Engineer: The target is a lysozyme from Pseudomonadota: MASRIKTSVVIGMVATALISGAEGLRTQAYKDPVGIPTICFGETRGVKIGDTATREQCRAMLDGRLVEISAAIDRCLVTAVPDMSYAALLSLAYNIGSGAFCASTLVKKANAGDVAGACEEILRWDKAGGVALPGLTRRRGDEHDLCRQGLGGKPHSRGAGI

The starting nanobody, numbered sequentially along its chain, is: QVQLQESGGGLVQAGGSLRLSCAASGRTFSIYVMGWFRQAPGKEREFVAAIFWSGGVTKYVDSVKGRFTISRDNSKNTVYLEMNSLKPEDTAVYYCGATTGRGIFYLEPEAYAYWGQGTQVTVSS

This is the structural model for those sequences.
Amino acid sequence: MASRIKTSVVIGMVATALISGAEGLRTQAYKDPVGIPTICFGETRGVKIGDTATREQCRAMLDGRLVEISAAIDRCLVTAVPDMSYAALLSLAYNIGSGAFCASTLVKKANAGDVAGACEEILRWDKAGGVALPGLTRRRGDEHDLCRQGLGGKPHSRGAGI
Amino acid sequence: QVQLQESGGGLVQAGGSLRLSCAASGRTFSIYVMGWFRQAPGKEREFVAAIFWSGGVTKYVDSVKGRFTISRDNSKNTVYLEMNSLKPEDTAVYYCGATTGRGIFYLEPEAYAYWGQGTQVTVSS
Repeated sequence: MASRIKTSVVIGMVATALISGAEGLRTQAYKDPVGIPTICFGETRGVKIGDTATREQCRAMLDGRLVEISAAIDRCLVTAVPDMSYAALLSLAYNIGSGAFCASTLVKKANAGDVAGACEEILRWDKAGGVALPGLTRRRGDEHDLCRQGLGGKPHSRGAGI
Repeated sequence: QVQLQESGGGLVQAGGSLRLSCAASGRTFSIYVMGWFRQAPGKEREFVAAIFWSGGVTKYVDSVKGRFTISRDNSKNTVYLEMNSLKPEDTAVYYCGATTGRGIFYLEPEAYAYWGQGTQVTVSS
């Protein structure tokens, strides 16, 4: 069964750009703001401080993770969502996890036909360890704006139209 | 999918101890964080402690620091919450949860995709 990321080059390219831009690339493991060992484009599964990876290994990890997450969210997001909005939602799910994404008010709103309202729900995921972080808030804003732009929103209204 | 089962709850006098267990089964390789939450009657489910599946990082709510210890037995896919110096305010149903996402949201019940059925802890004064 093919996930949407496997059937759209646009989704893969856009989600990768969002995630790589937000996470940056770190080829040596580091501690994230809550103390979790992290590497590459924000990978934490199986990571220990002292781990290293090449740029190619990091990209392969990201690609594999996005396929996994796209397959998971396709099982819960049953409404038709444009490719650009889907890429934004996939980027969010990469950060918060497919489980949290699927159980969210966002998915409930989208499946009820309120995709614009679903886009607004992105903004609520801006606290790490209970503390709002400017970088996380900015990341949610970028994902929100792309989600709305995918629905025919005004792409120049924020950031893009400065 | 992941299944979680809590055990070890009960009635205990103030100052006493209990050890809760949470056994995980199924696709446990997908877990990032295991957490304990508790819910008293009429209140929202609140964070107690978490342990990260990789690296062993632990986090606690301030009110239990020094009294509660979260630990993990990787060979059994089981997480423990050792509760010492129990107070009546610790009375609640304790739930074990698991995340499949990045652990930065470990405080938020919404970040946990899987939950156990809960185990009652009652601390008498």

Analyst: All structures and outcomes here are computed predictions, with no experimental check.

Engineer: The binder's L107, in CDR3, rests against the target's G129. What does L107M do?

Analyst: It is predicted to be neutral, so the parent sequence stays. Methionine keeps that contact, and binder S54 gains a hydrogen bond to the backbone of target V47. Glycine has no side chain to fit around, which may make this spot tolerant.

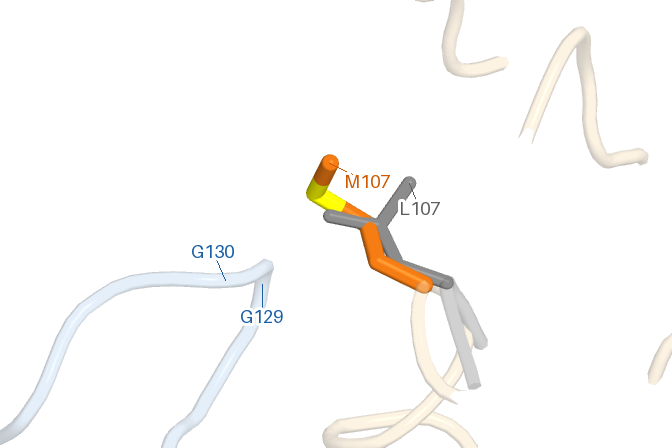
L107M near target G129 and G130, with the old side chain gray, the new one orange and target residues blue. Throughout, dashed lines are the polar contacts of just the one model drawn; only those that persist from model to model count as bonds in the text.

Engineer: And L107K, placing a charge at that same G129 contact?

Analyst: Predicted affinity is about unchanged, and the parent stays. Lysine also lies against G129, probably using its hydrocarbon stem. Binder S54 and R102 lose hydrogen bonds to the backbones of target G46 and G42, at no evident net cost.

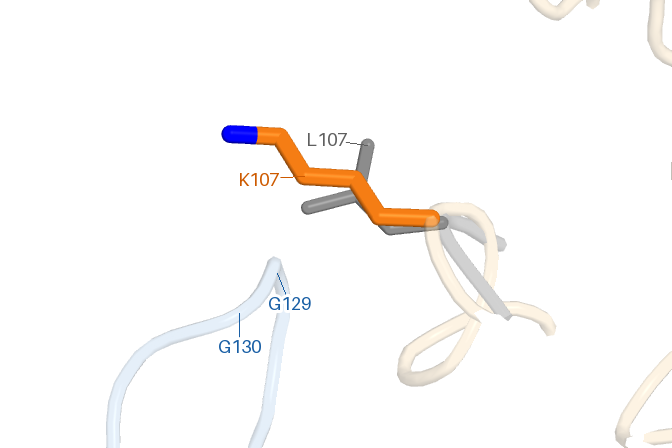
L107K beside target G129 and G130.

Engineer: Binder V33, in CDR1, has no consistent target contact. How does V33S fare?

Analyst: It outperforms in silico and becomes the parent sequence. Serine makes no consistent contact either, but binder W53 now meets target T44, and binder K59 leans on target V34. Binder Y32 loses target R45, while binder S54 and T100 lose hydrogen bonds to the target backbone. The effect seems indirect, perhaps a smaller side chain letting nearby loops resettle.

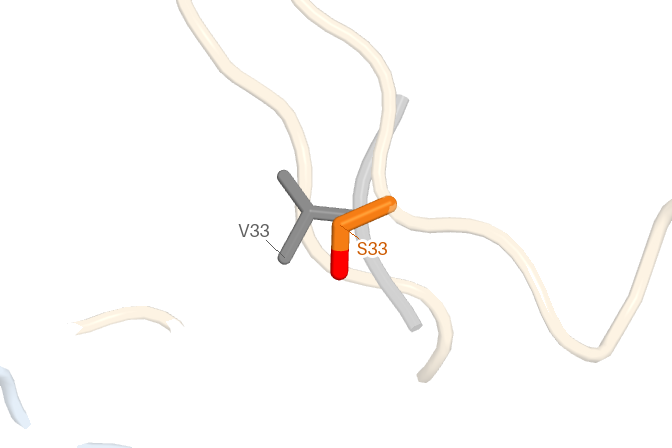
V33S, with no target residue near enough to draw.

Engineer: G101, in the binder's CDR3, grazes target N95, I96 and G97. What about G101D?

Analyst: Predicted affinity decreases sharply, and the substitution is dropped. No reliable binding arrangement emerges. There may be no room for a side chain, or the loop may need backbone angles that favor glycine.

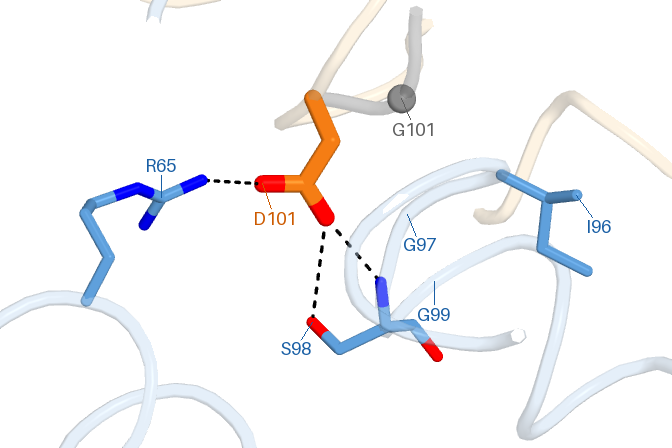
G101D with target R65, I96, G97, S98 and G99.

Engineer: A111G removes a CDR3 methyl group lying lightly against target A100 and W125. What follows?

Analyst: The mutant underperforms in silico, so alanine stays. Glycine brushes those residues and target I96, while binder I104 loses its contact with target V34. Alanine may help hold the loop's shape.

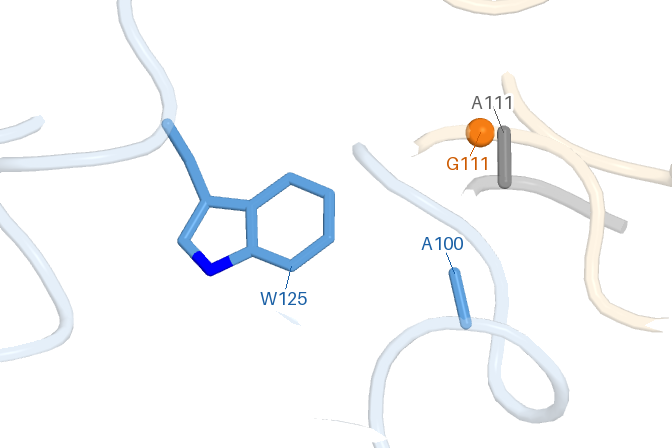
A111G near target A100 and W125.

Engineer: Binder G103, also in CDR3, only skims target V34 and I36. What happens with G103I?

Analyst: It is predicted to be strongly deleterious and is not kept. The complex has no dependable modelled structure. Despite the hydrophobic neighbors, a bulky side chain probably crowds or distorts this turn.

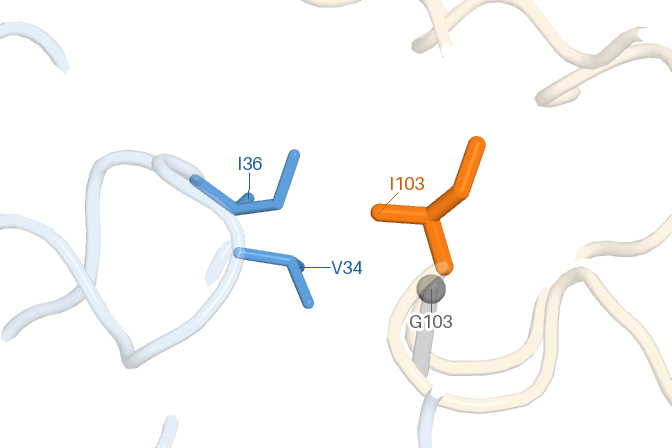
G103I beside target V34 and I36.

Engineer: Binder A113, late in CDR3, sits against target G99. What does A113G give?

Analyst: Predicted affinity increases, and this is the new parent sequence. Glycine only grazes target G99 and A100. Binder I31 gains contact with target R45, and binder E108 hydrogen-bonds to the backbone of target G130, though binder I104 gives up contacts with target V34 and A128. Removing the methyl may let the binder seat more comfortably against this helix.

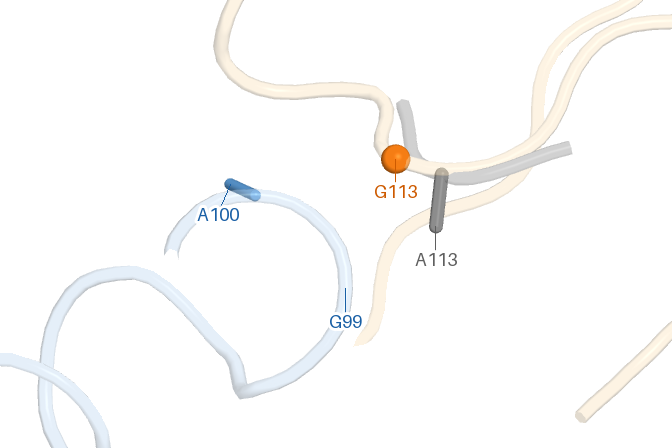
A113G next to target G99 and A100.

Engineer: What if that glycine, lightly touching G99 and A100, becomes leucine in G113L?

Analyst: That is predicted to weaken binding greatly, so glycine remains. The binder cannot be placed with confidence. With glycine ahead of alanine and leucine far behind, space here appears tight.

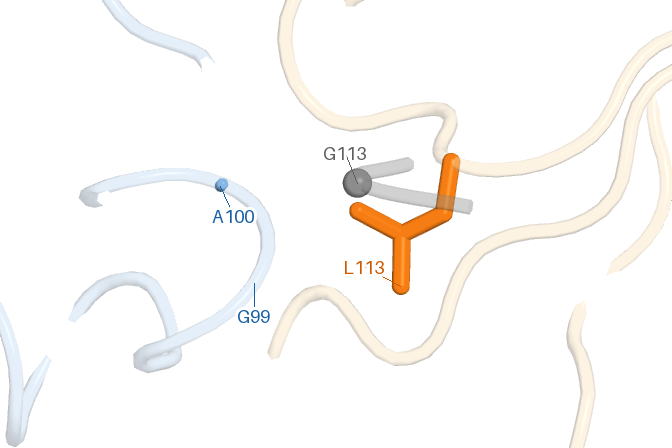
G113L next to target G99 and A100.

Engineer: Binder R102, in CDR3, forms a salt bridge with target E23, hydrogen-bonds to the backbones of G42 and N95, and lies against both. The target's positive R139 is also close. How does R102S do?

Analyst: It underperforms by a wide margin in silico and is discarded. Serine retains only the backbone-to-backbone bond with N95. Arginine's reach and its charge pairing with E23 apparently outweigh any repulsion from R139.

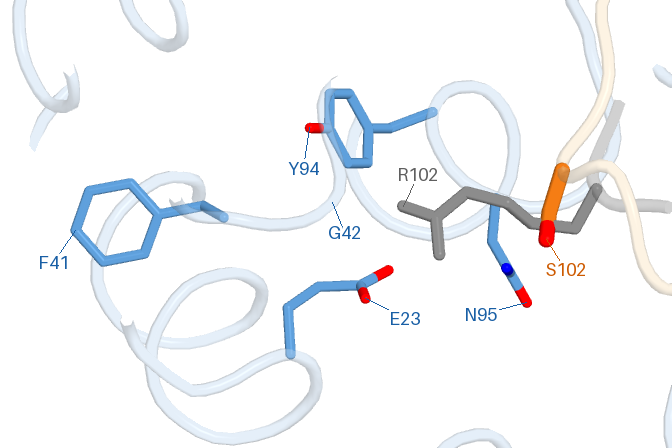
R102S among target E23, F41, G42, Y94 and N95.

Engineer: Back at binder G101, which skims target N95, I96 and G97, what about G101S?

Analyst: Predicted affinity falls steeply, leaving the parent in place. Again there is no trustworthy placement. Serine is small and uncharged, so aspartate's charge alone is unlikely to explain the earlier result. The position seems to need glycine itself.

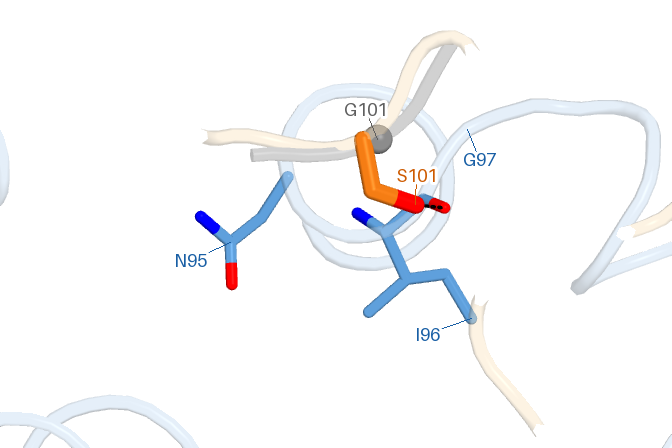
G101S with target N95, I96 and G97.

Engineer: G103F puts an aromatic ring where the binder's glycine brushes target V34 and I36. What is the result?

Analyst: It is predicted to be highly deleterious and is set aside. The binder shifts, and phenylalanine finds no lasting contact. Binder I31 loses target R45, and binder W53 loses target T44 and G46. As with isoleucine, the turn seems unable to accommodate bulk.

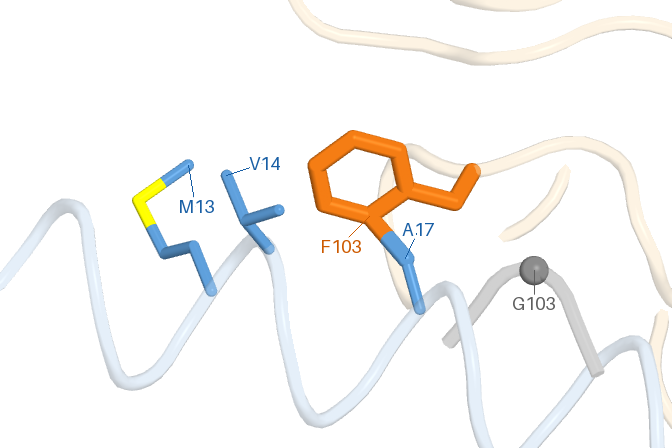
G103F with target M13, V14 and A17, the old binder superposed on the mutant's pose.

Engineer: Binder V57, in CDR2, is in faint contact with target V34 and G35. And V57T?

Analyst: It is predicted to weaken binding, so valine stays. Threonine does rest against target I36, so the contacts do not explain the decline. Its hydroxyl may be poorly suited to this nonpolar patch.

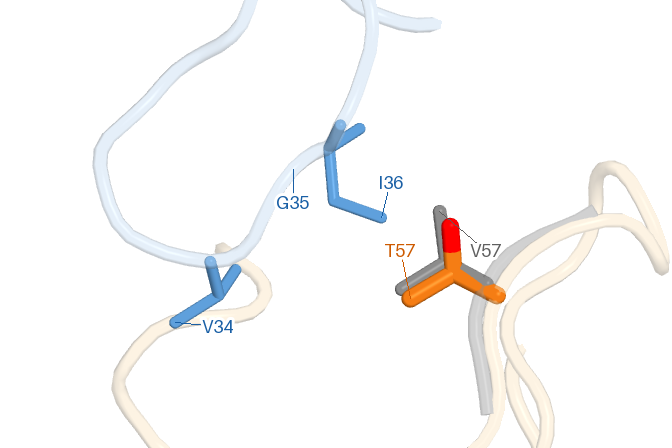
V57T near target V34, G35 and I36.

Engineer: R102L puts a hydrophobic residue in place of the binder arginine that engages target E23, G42 and N95. How does it compare?

Analyst: Predicted affinity decreases drastically, and arginine is retained. No convincing complex forms in the prediction. Like serine, leucine cannot pair with E23, supporting the inference that this site needs a long, positive side chain.

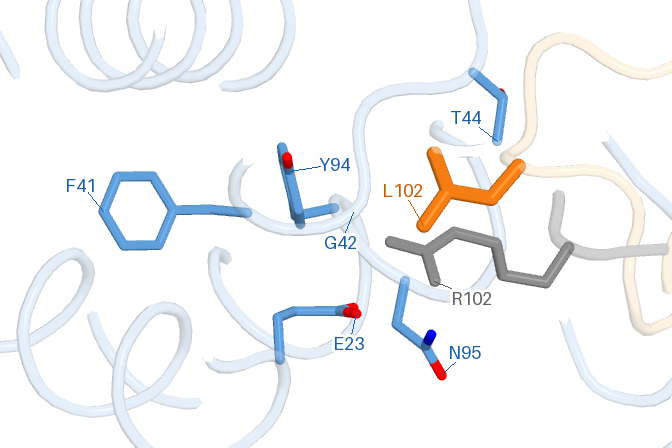
R102L among target E23, F41, G42, T44, Y94 and N95.

Engineer: Binder L107 still touches target G129. What does L107M do now that the parent carries V33S and A113G?

Analyst: Here it is predicted to be beneficial, and it joins the parent sequence. Methionine keeps the same G129 contact, so the contacts offer no explanation. Because it is neutral in the starting nanobody, its value may depend on the other substitutions.

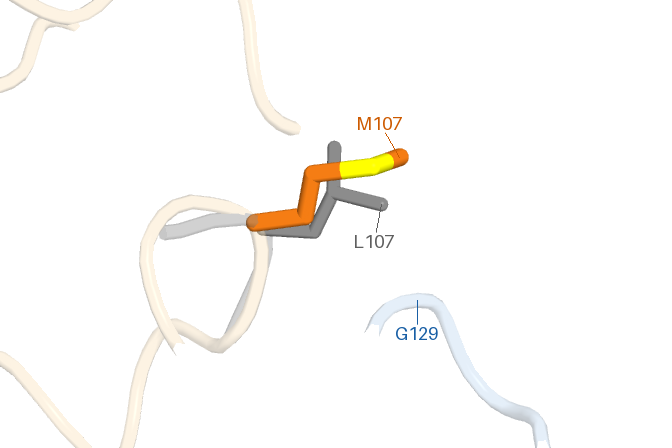
L107M beside target G129.

Engineer: Binder F105, in CDR3, nestles against target N95, I96 and L136. What about F105P?

Analyst: The mutant heavily underperforms in silico and is not carried forward. The binder moves, with proline meeting target A128 instead. Binder I31 loses target R45, and binder W53 loses target T44 and R45. Losing the ring probably empties a largely hydrophobic site, and proline may also bend the loop.

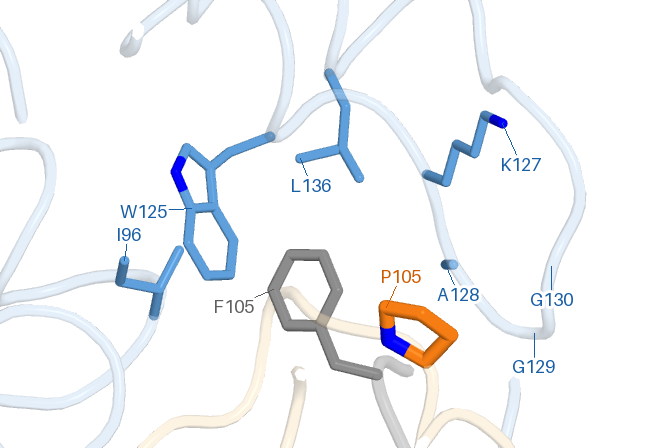
F105P with target I96, W125, K127, A128, G129, G130 and L136.

Engineer: Which design is best overall?

Analyst: The one combining V33S, L107M and A113G, which far outperforms the start in silico and has a confidently predicted interface: QVQLQESGGGLVQAGGSLRLSCAASGRTFSIYSMGWFRQAPGKEREFVAAIFWSGGVTKYVDSVKGRFTISRDNSKNTVYLEMNSLKPEDTAVYYCGATTGRGIFYMEPEAYGYWGQGTQVTVSS

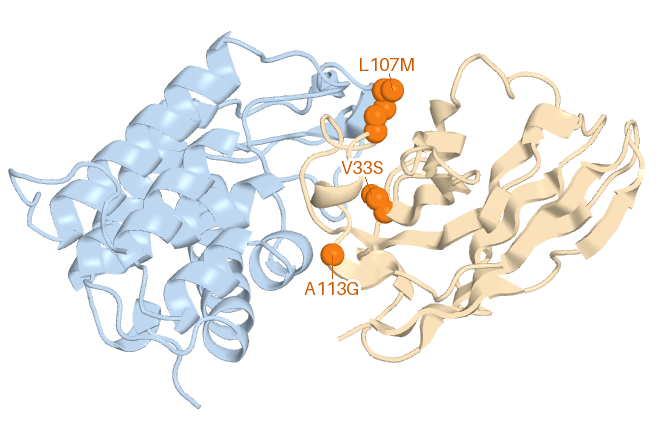
The final complex, with the target pale blue, the binder pale orange and side chains differing from the start as orange spheres.

Engineer: What does this target want from a binder?

Analyst: The predictions favor a CDR3 anchored by arginine at 102, pairing with target E23, and phenylalanine at 105, against target N95, I96 and L136. They favor glycine at binder 101, 103 and 113, alanine at 111, serine at 33 and valine at 57. Position 107 is more forgiving, with methionine preferred in the improved background.

Other modelled contacts are untested by substitution. Binder I31 and W53 cover the target's loop around R45, F52 meets target I36, and K59 and Y106 engage target V34. Binder I104 touches target P33 and L136, E108 hydrogen-bonds to the target backbone at G129 and G130, and R27 pairs with target E68.

The predictions argue against adding a side chain at binder 101, adding bulk at 103 or 113, trading R102 for a shorter uncharged residue, or putting proline at 105.